Designing a nanobody against an Arm DNA-binding domain

An aspartate sits in the middle of this site, a negative charge on a helix lined with alanines and flanked by arginine and lysine. A strand and a loop complete the surface. The target is an Arm DNA-binding domain-containing protein from Pseudomonadota, and the binder is a 126-residue nanobody. Every structure and binding outcome here is a computed prediction, with no measurement behind it.

Target sequence: MPLTNVEIKSAQPREKEYVMSDGAGLVVLIKPGGAKLWRYRYSMNGKKQKLSLGSYPEISLAQARVRAADARAKLAQGISPVRLS

Starting nanobody: QVQLVESGGGLVQAGDSLRLSCAASGRTSLLAIVAWFRQAPGKEREFVAAITLFLGTTYYADSVRGRFTISKDNAKNTVNLRMNSLKSEDTAIYYCAASPEPPARLRFRESAFKYWGQGTQVTVSS

Numbering runs sequentially along each chain and follows no antibody scheme. At the start, the binder's Thr52, Phe54 and Leu55, all in the CDR2 loop, gather around that aspartate, the target's Asp70, while Pro102 in CDR3 rests on the target's Ala69. Each design makes its swaps on the running best, which is initially this nanobody.

Design 1. Glutamate goes in place of the binder's Phe54, which lies against the target's Leu53, Arg67, Asp70 and Arg83 and hydrogen-bonds to Asp70 through its backbone. The predicted effect on binding is strongly negative, and the swap is dropped. No reliable complex emerges. The two arginines might seem to invite an acid, but glutamate probably loses the ring's broad nonpolar contact while bringing a like charge near Asp70.

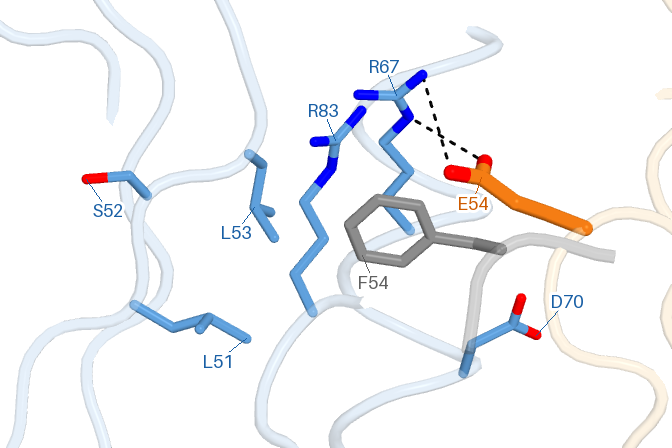
Glutamate in place of Phe54, near the target's Leu53, Arg67, Asp70 and Arg83, with the old side chain gray, the new one orange and target residues blue. Only one of the repeated predictions is pictured each time, with dashes for its possible hydrogen bonds; the discussion ignores those that don't recur across predictions.

Design 2. In the binder's CDR3, threonine goes in place of Pro100, which grazes the target's Val66, and leucine in place of Pro102, which rests on its Ala69. Against the running best, this variant wins on predicted affinity, and both swaps are carried forward. The new residues keep the same partners, and the binder's Thr57 gains a hydrogen bond to the target's Asp70. Removing the prolines may let the binder settle differently, though this design cannot divide the credit.

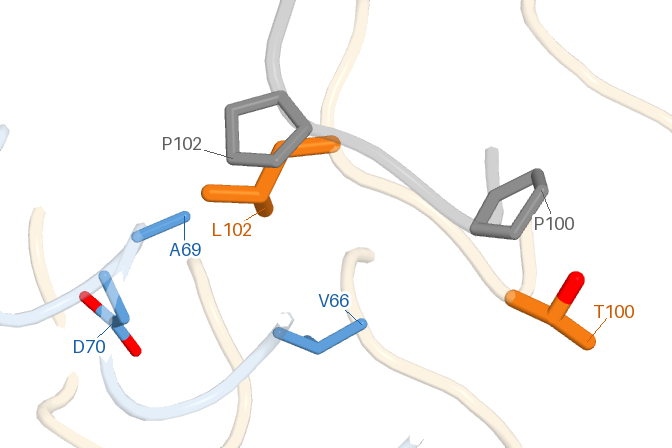
Threonine in place of Pro100 and leucine in place of Pro102, with the target's Val66, Ala69 and Asp70.

Design 3. Leucine goes in place of the binder's Gly56, which brushes the target's Asp70, and proline returns in place of Leu102, which covers the target's Ala69. Predicted binding trails that of the running best, so neither swap stays. Leu56 finds no lasting partner and Pro102 only skims the target's Ala73, although the binder's Leu30 now meets the target's Gln63. Losing the Ala69 contact may be the cost, but so may losing glycine's backbone freedom.

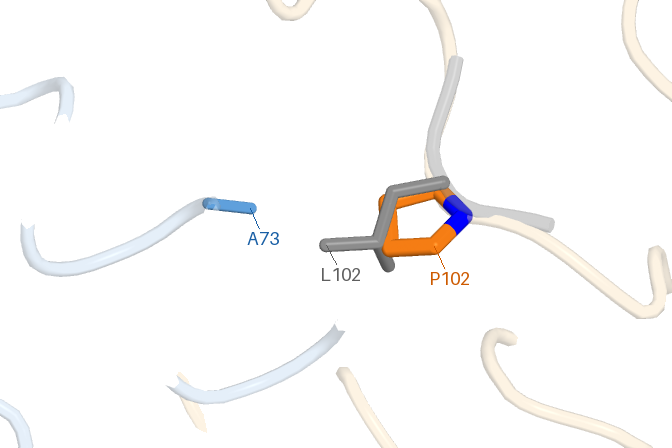
Proline in place of Leu102 near the target's Ala73, with the old binder laid onto the new pose.

Design 4. Valine goes in place of the binder's Phe54, whose ring lies among the target's Leu53, Arg67 and Arg83. With this swap, the binder is predicted to hold the target far less avidly, and phenylalanine stays. The variant has no dependable placement. Valine is nonpolar too, so greasiness alone seems insufficient: a short, branched side chain probably cannot span these residues as a flat ring does.

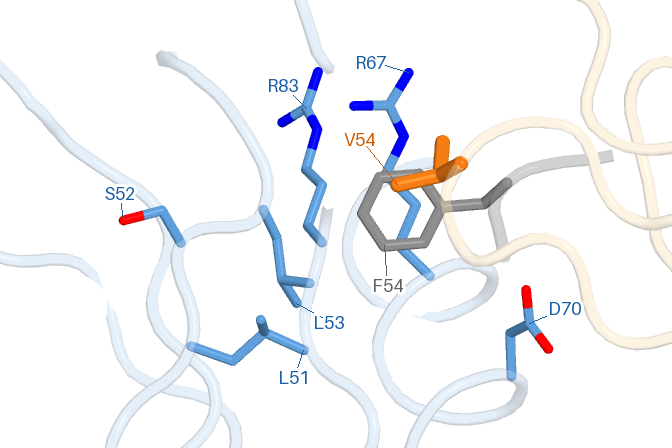
Valine in place of Phe54, with the target's Leu53, Arg67, Asp70 and Arg83.

Design 5. Tryptophan goes in place of the binder's Phe54, next to the target's Leu53, Arg67 and Arg83, and lysine in place of Leu102, over the target's Ala69. Under these swaps, predicted binding is much worse, and both are discarded. How the chains would meet is uncertain. The larger ring may not fit, or lysine may suit the small nonpolar alanine poorly; the pair cannot tell us which.

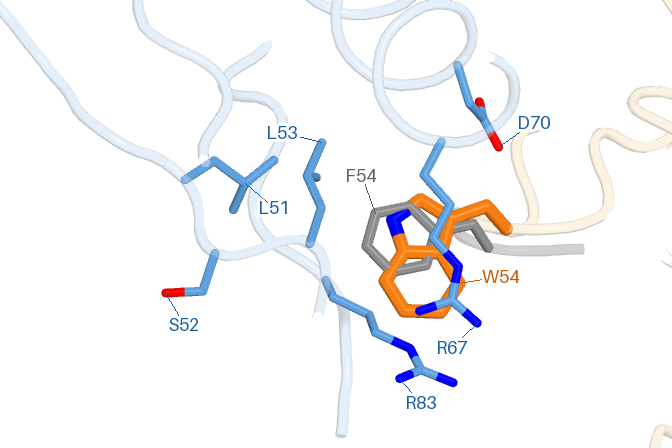
Tryptophan in place of Phe54, with the target's Leu53, Arg67, Asp70 and Arg83.

Design 6. Isoleucine goes in place of the binder's Thr52, which touches and hydrogen-bonds to the target's Asp70, and valine in place of Leu106, at the fringe by the target's Ala73. The computed effect on binding is sharply negative, leaving the running best unchanged. No trustworthy pose is found. Isoleucine is branched like threonine but has no hydroxyl, so it may leave a covered carboxylate short of a partner. The valine could also contribute.

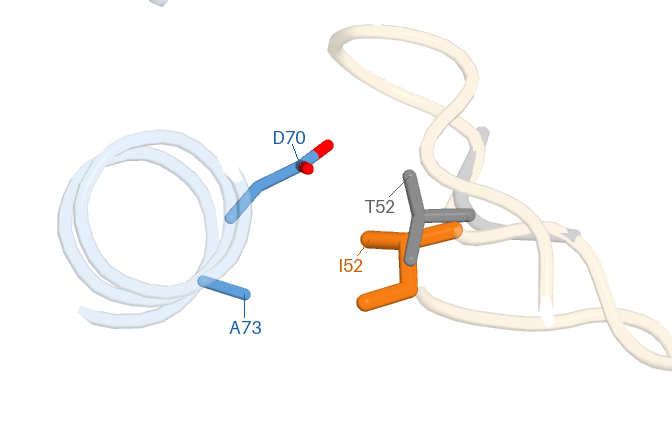
Isoleucine in place of Thr52, with the target's Asp70 and Ala73.

Design 7. Aspartate goes in place of the binder's Phe54, the ring that contacts the target's Leu53, Arg67 and Arg83. Against the running best, this variant loses heavily on predicted affinity and is set aside. Asp54 forms salt bridges with both arginines, but it sits close to the target's like-charged Asp70 and misses Leu53. The binder's Leu55 also loses touch with the target's Pro81. Exposed salt bridges, which compete with water, apparently cannot make up for the ring and the repulsion.

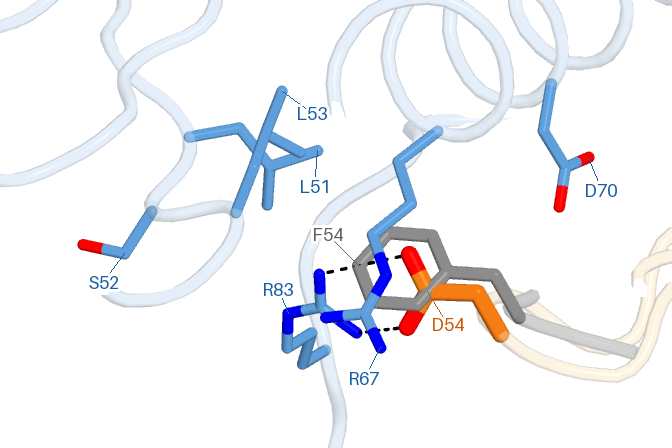
Aspartate in place of Phe54, with the target's Leu53, Arg67, Asp70 and Arg83.

Design 8. Asparagine goes in place of both Leu55 and Tyr59 in the binder. Leu55 nestles among the target's Asp70, Ala71, Lys74, Pro81 and Arg83, with a backbone hydrogen bond to Asp70, while Tyr59 only skims Ala73 and Gln77. Predicted binding falls far behind that of the running best, and neither swap is kept. The complex cannot be modelled with confidence. A polar amide in leucine's snug position is the likelier culprit, though it is not tested alone.

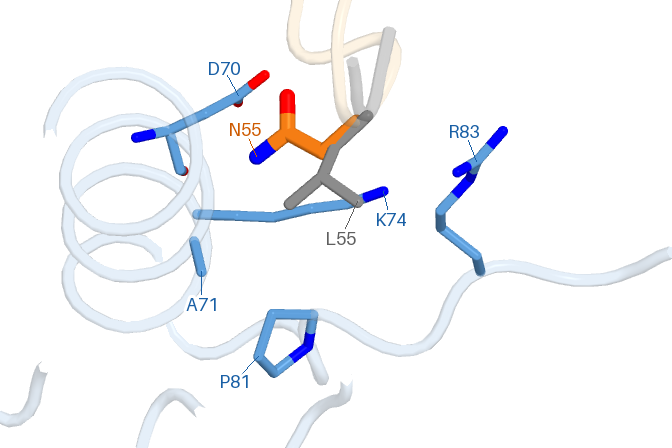
Asparagine in place of Leu55, laid onto the earlier design's pose, with the target's Asp70, Ala71, Lys74, Pro81 and Arg83.

Design 9. Histidine goes in place of the binder's Leu55, in the same niche between the target's Asp70, Ala71, Lys74, Pro81 and Arg83. With this single swap, the binder is expected to bind much less avidly, so leucine remains. No convincing pose appears. Although the niche has charged neighbours, alanine, proline and the carbon stems of lysine and arginine offer nonpolar surfaces, which probably suit leucine better than a polar ring.

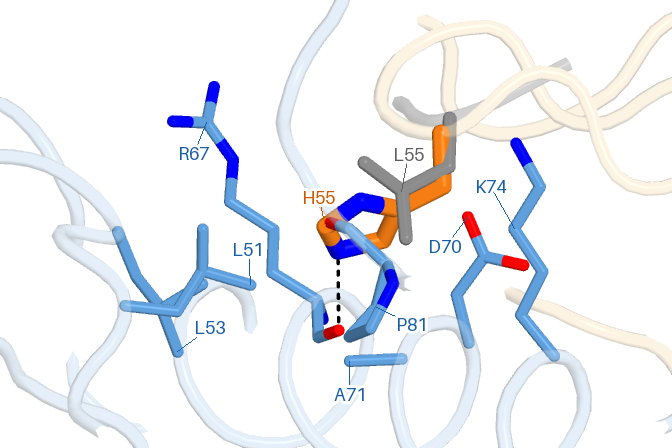
Histidine in place of Leu55, with the target's Asp70, Ala71, Lys74 and Pro81.

Design 10. Leucine goes in place of the binder's Thr58, a CDR2 residue in slight contact with the target's Gln77. Under this swap, predicted binding is better, and the variant becomes the running best. Residue 58 now hydrogen-bonds to Gln77 through its backbone. Because the bond does not use the new side chain, leucine may help indirectly, by adjusting how the loop lies.

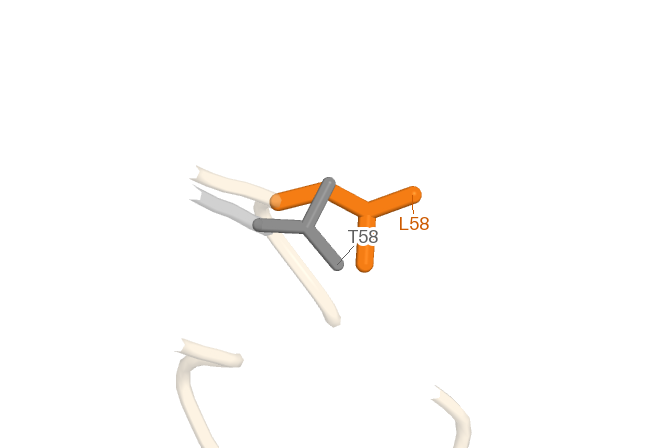
Leucine in place of Thr58, with no target residue close enough to be drawn.

Design 11. The binder takes tryptophan in place of Ala32, glutamate in place of Phe54 and leucine in place of Thr57. Ala32 grazes the target's Val66, Phe54 meets its Leu53, Arg67 and Arg83, and Thr57 leans on its Lys74 while hydrogen-bonding to Asp70. The predicted effect on binding is severely negative, and all three are dropped. The pose is unresolved. Glutamate alone was very costly in design 1, so little can be learned about its companions.

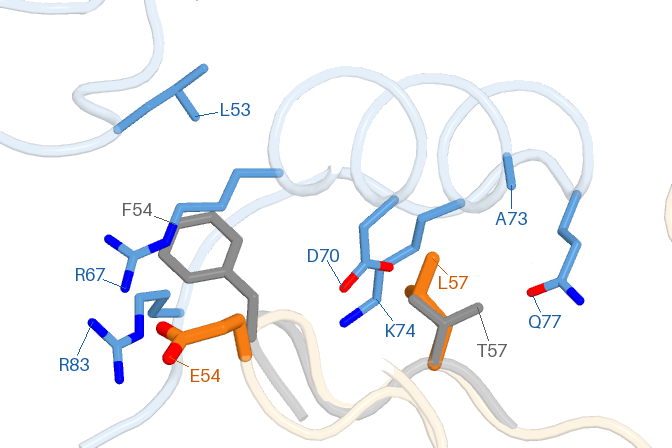
Glutamate in place of Phe54 and leucine in place of Thr57, laid onto the earlier design's pose, with the target's Leu53, Arg67, Asp70, Lys74 and Arg83.

Design 12. The binder takes glycine in place of Ala32, isoleucine in place of Leu53 and glycine in place of Arg105. Ala32 brushes the target's Val66, and the other two have no persistent contact. Against the running best, the variant wins on computed affinity, and all three swaps are carried forward. None of the three gains a contact, and the binder's Leu58 loses its backbone bond to the target's Gln77. The contacts do not explain this gain.

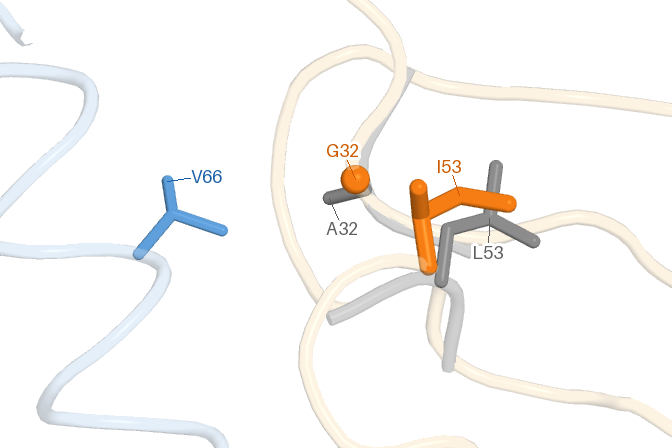
Glycine in place of Ala32 and isoleucine in place of the binder's Leu53, with the target's Val66.

Design 13. Glycine goes in place of the binder's Leu30, which lightly touches the target's Gln63, and tryptophan in place of Leu106, which just reaches its Ala73. Predicted binding resembles that of the running best, which therefore stands. Gly30 still grazes Gln63, and Trp106 makes fuller contact with Ala73. These edge positions seem tolerant, unless the two effects cancel.

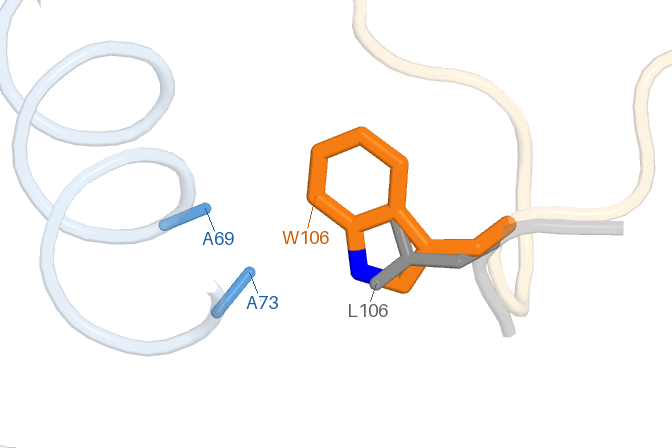
Tryptophan in place of Leu106, with the target's Ala69 and Ala73.

Design 14. The binder takes asparagine in place of Leu55, leucine in place of Gly56 and tyrosine in place of Thr57. Leu55 fills its niche, its backbone now bonded to the target's Asp70 and Lys74; Gly56 brushes Asp70; Thr57 bonds to Asp70 and touches Lys74. With these swaps, the binder is predicted to bind far less avidly, and none is kept. No reliable arrangement is found. Rebuilding this stretch probably disrupts both the nonpolar fit and the bonding around Asp70.

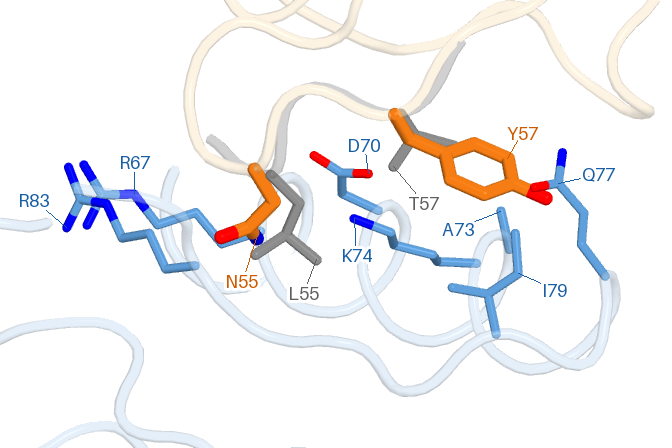
Asparagine in place of Leu55 and tyrosine in place of Thr57, laid onto the earlier design's pose, with the target's Asp70, Lys74 and Arg83.

Design 15. The binder takes phenylalanine in place of Leu30, leucine in place of Phe54 and aspartate in place of Gly56. Leu30 and Gly56 skim the target's Gln63 and Asp70 respectively, while Phe54 sits against its Leu53, Arg67 and Arg83. Under these swaps, modelled binding is much worse, and the running best holds. The binder's position is uncertain. Losing the ring and adding an acid beside Asp70 are both plausible causes.

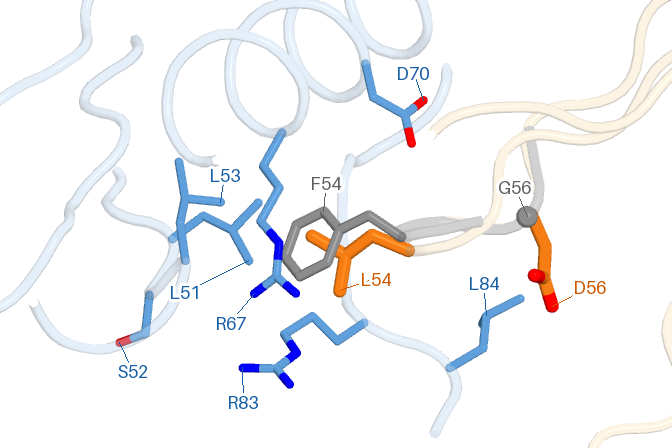
Leucine in place of Phe54 and aspartate in place of Gly56, with the target's Leu53, Arg67, Asp70 and Arg83.

Design 16. The binder takes phenylalanine in place of Gly32, histidine in place of Thr52 and threonine in place of Glu101. Gly32 and Glu101 graze the target's Val66, and Thr52 hydrogen-bonds to its Asp70. The predicted effect on binding is strongly negative, so the swaps are discarded. No dependable complex results. Histidine can donate a hydrogen bond but may be too bulky here, and a ring at position 32 could add crowding.

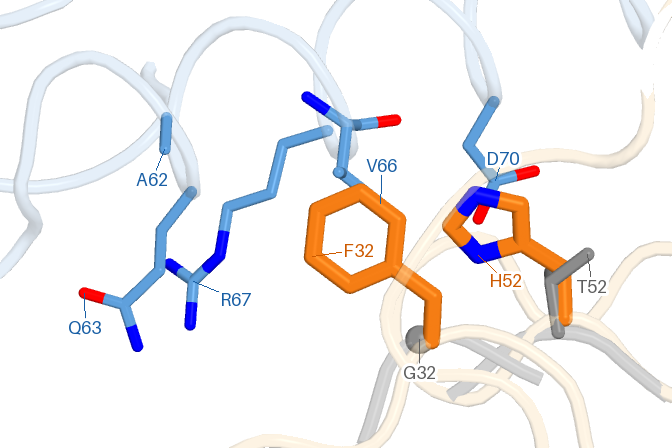
Histidine in place of Thr52 and phenylalanine in place of Gly32, laid onto the earlier design's pose, with the target's Gln63, Val66, Arg67 and Asp70.

Design 17. The binder takes arginine in place of Ser29, serine in place of Gly32 and arginine in place of Leu55. The first two lightly touch the target's Gln63 and Val66 respectively, and Leu55 sits among its Asp70, Ala71, Lys74, Pro81 and Arg83. Against the running best, the variant loses by a wide margin on predicted affinity and is dropped. It yields no credible pose. Arginine at 55 would bring a bulky positive group near Lys74 and Arg83, a likely liability, though the other swaps may share the blame.

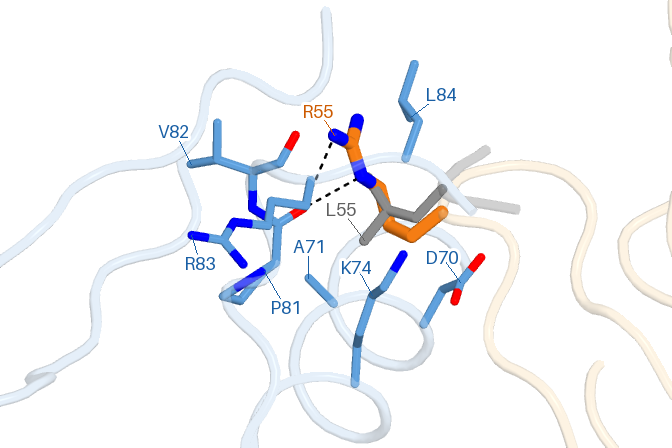
Arginine in place of Leu55, with the target's Asp70, Ala71, Lys74, Pro81 and Arg83.

The overall best is design 12, which carries Gly32, Ile53, Leu58, Thr100, Leu102 and Gly105. It is predicted to bind far better than the starting nanobody, and its interface is modelled with confidence.

Final nanobody: QVQLVESGGGLVQAGDSLRLSCAASGRTSLLGIVAWFRQAPGKEREFVAAITIFLGTLYYADSVRGRFTISKDNAKNTVNLRMNSLKSEDTAIYYCAASTELPAGLRFRESAFKYWGQGTQVTVSS

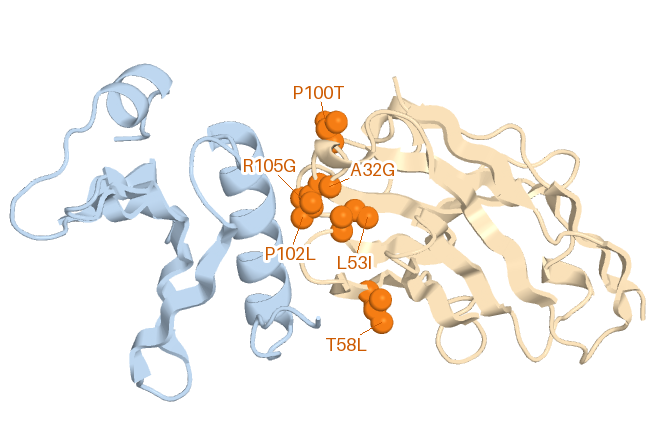
The whole final complex, with the target pale blue, the binder pale orange and the side chains that differ from the start as orange spheres.

The predictions favor a binder that surrounds the target's Asp70 with small hydrogen-bond donors and covers the nonpolar surface beside it. In CDR2, that means threonines at 52 and 57 bonding to Asp70, phenylalanine at 54 against the target's Leu53, Arg67 and Arg83, and leucine at 55 against its Ala71, Lys74 and Pro81, with backbone bonds to Asp70 and Lys74. In CDR3, leucine at 102 covers the target's Ala69 and reaches Asp70. Single swaps support Phe54 and Leu55 directly, whereas the evidence for the threonines, Gly56 and Leu102 comes from combined swaps.

The predictions disfavor acids or a small branched residue at 54, polar residues at 55 and, less certainly, bulk at 52, 56 or 57. Pairing charges with the target's arginines appears to be no substitute for a close nonpolar fit. The predicted gains come from leaving the CDR2 core intact and adjusting the positions around it.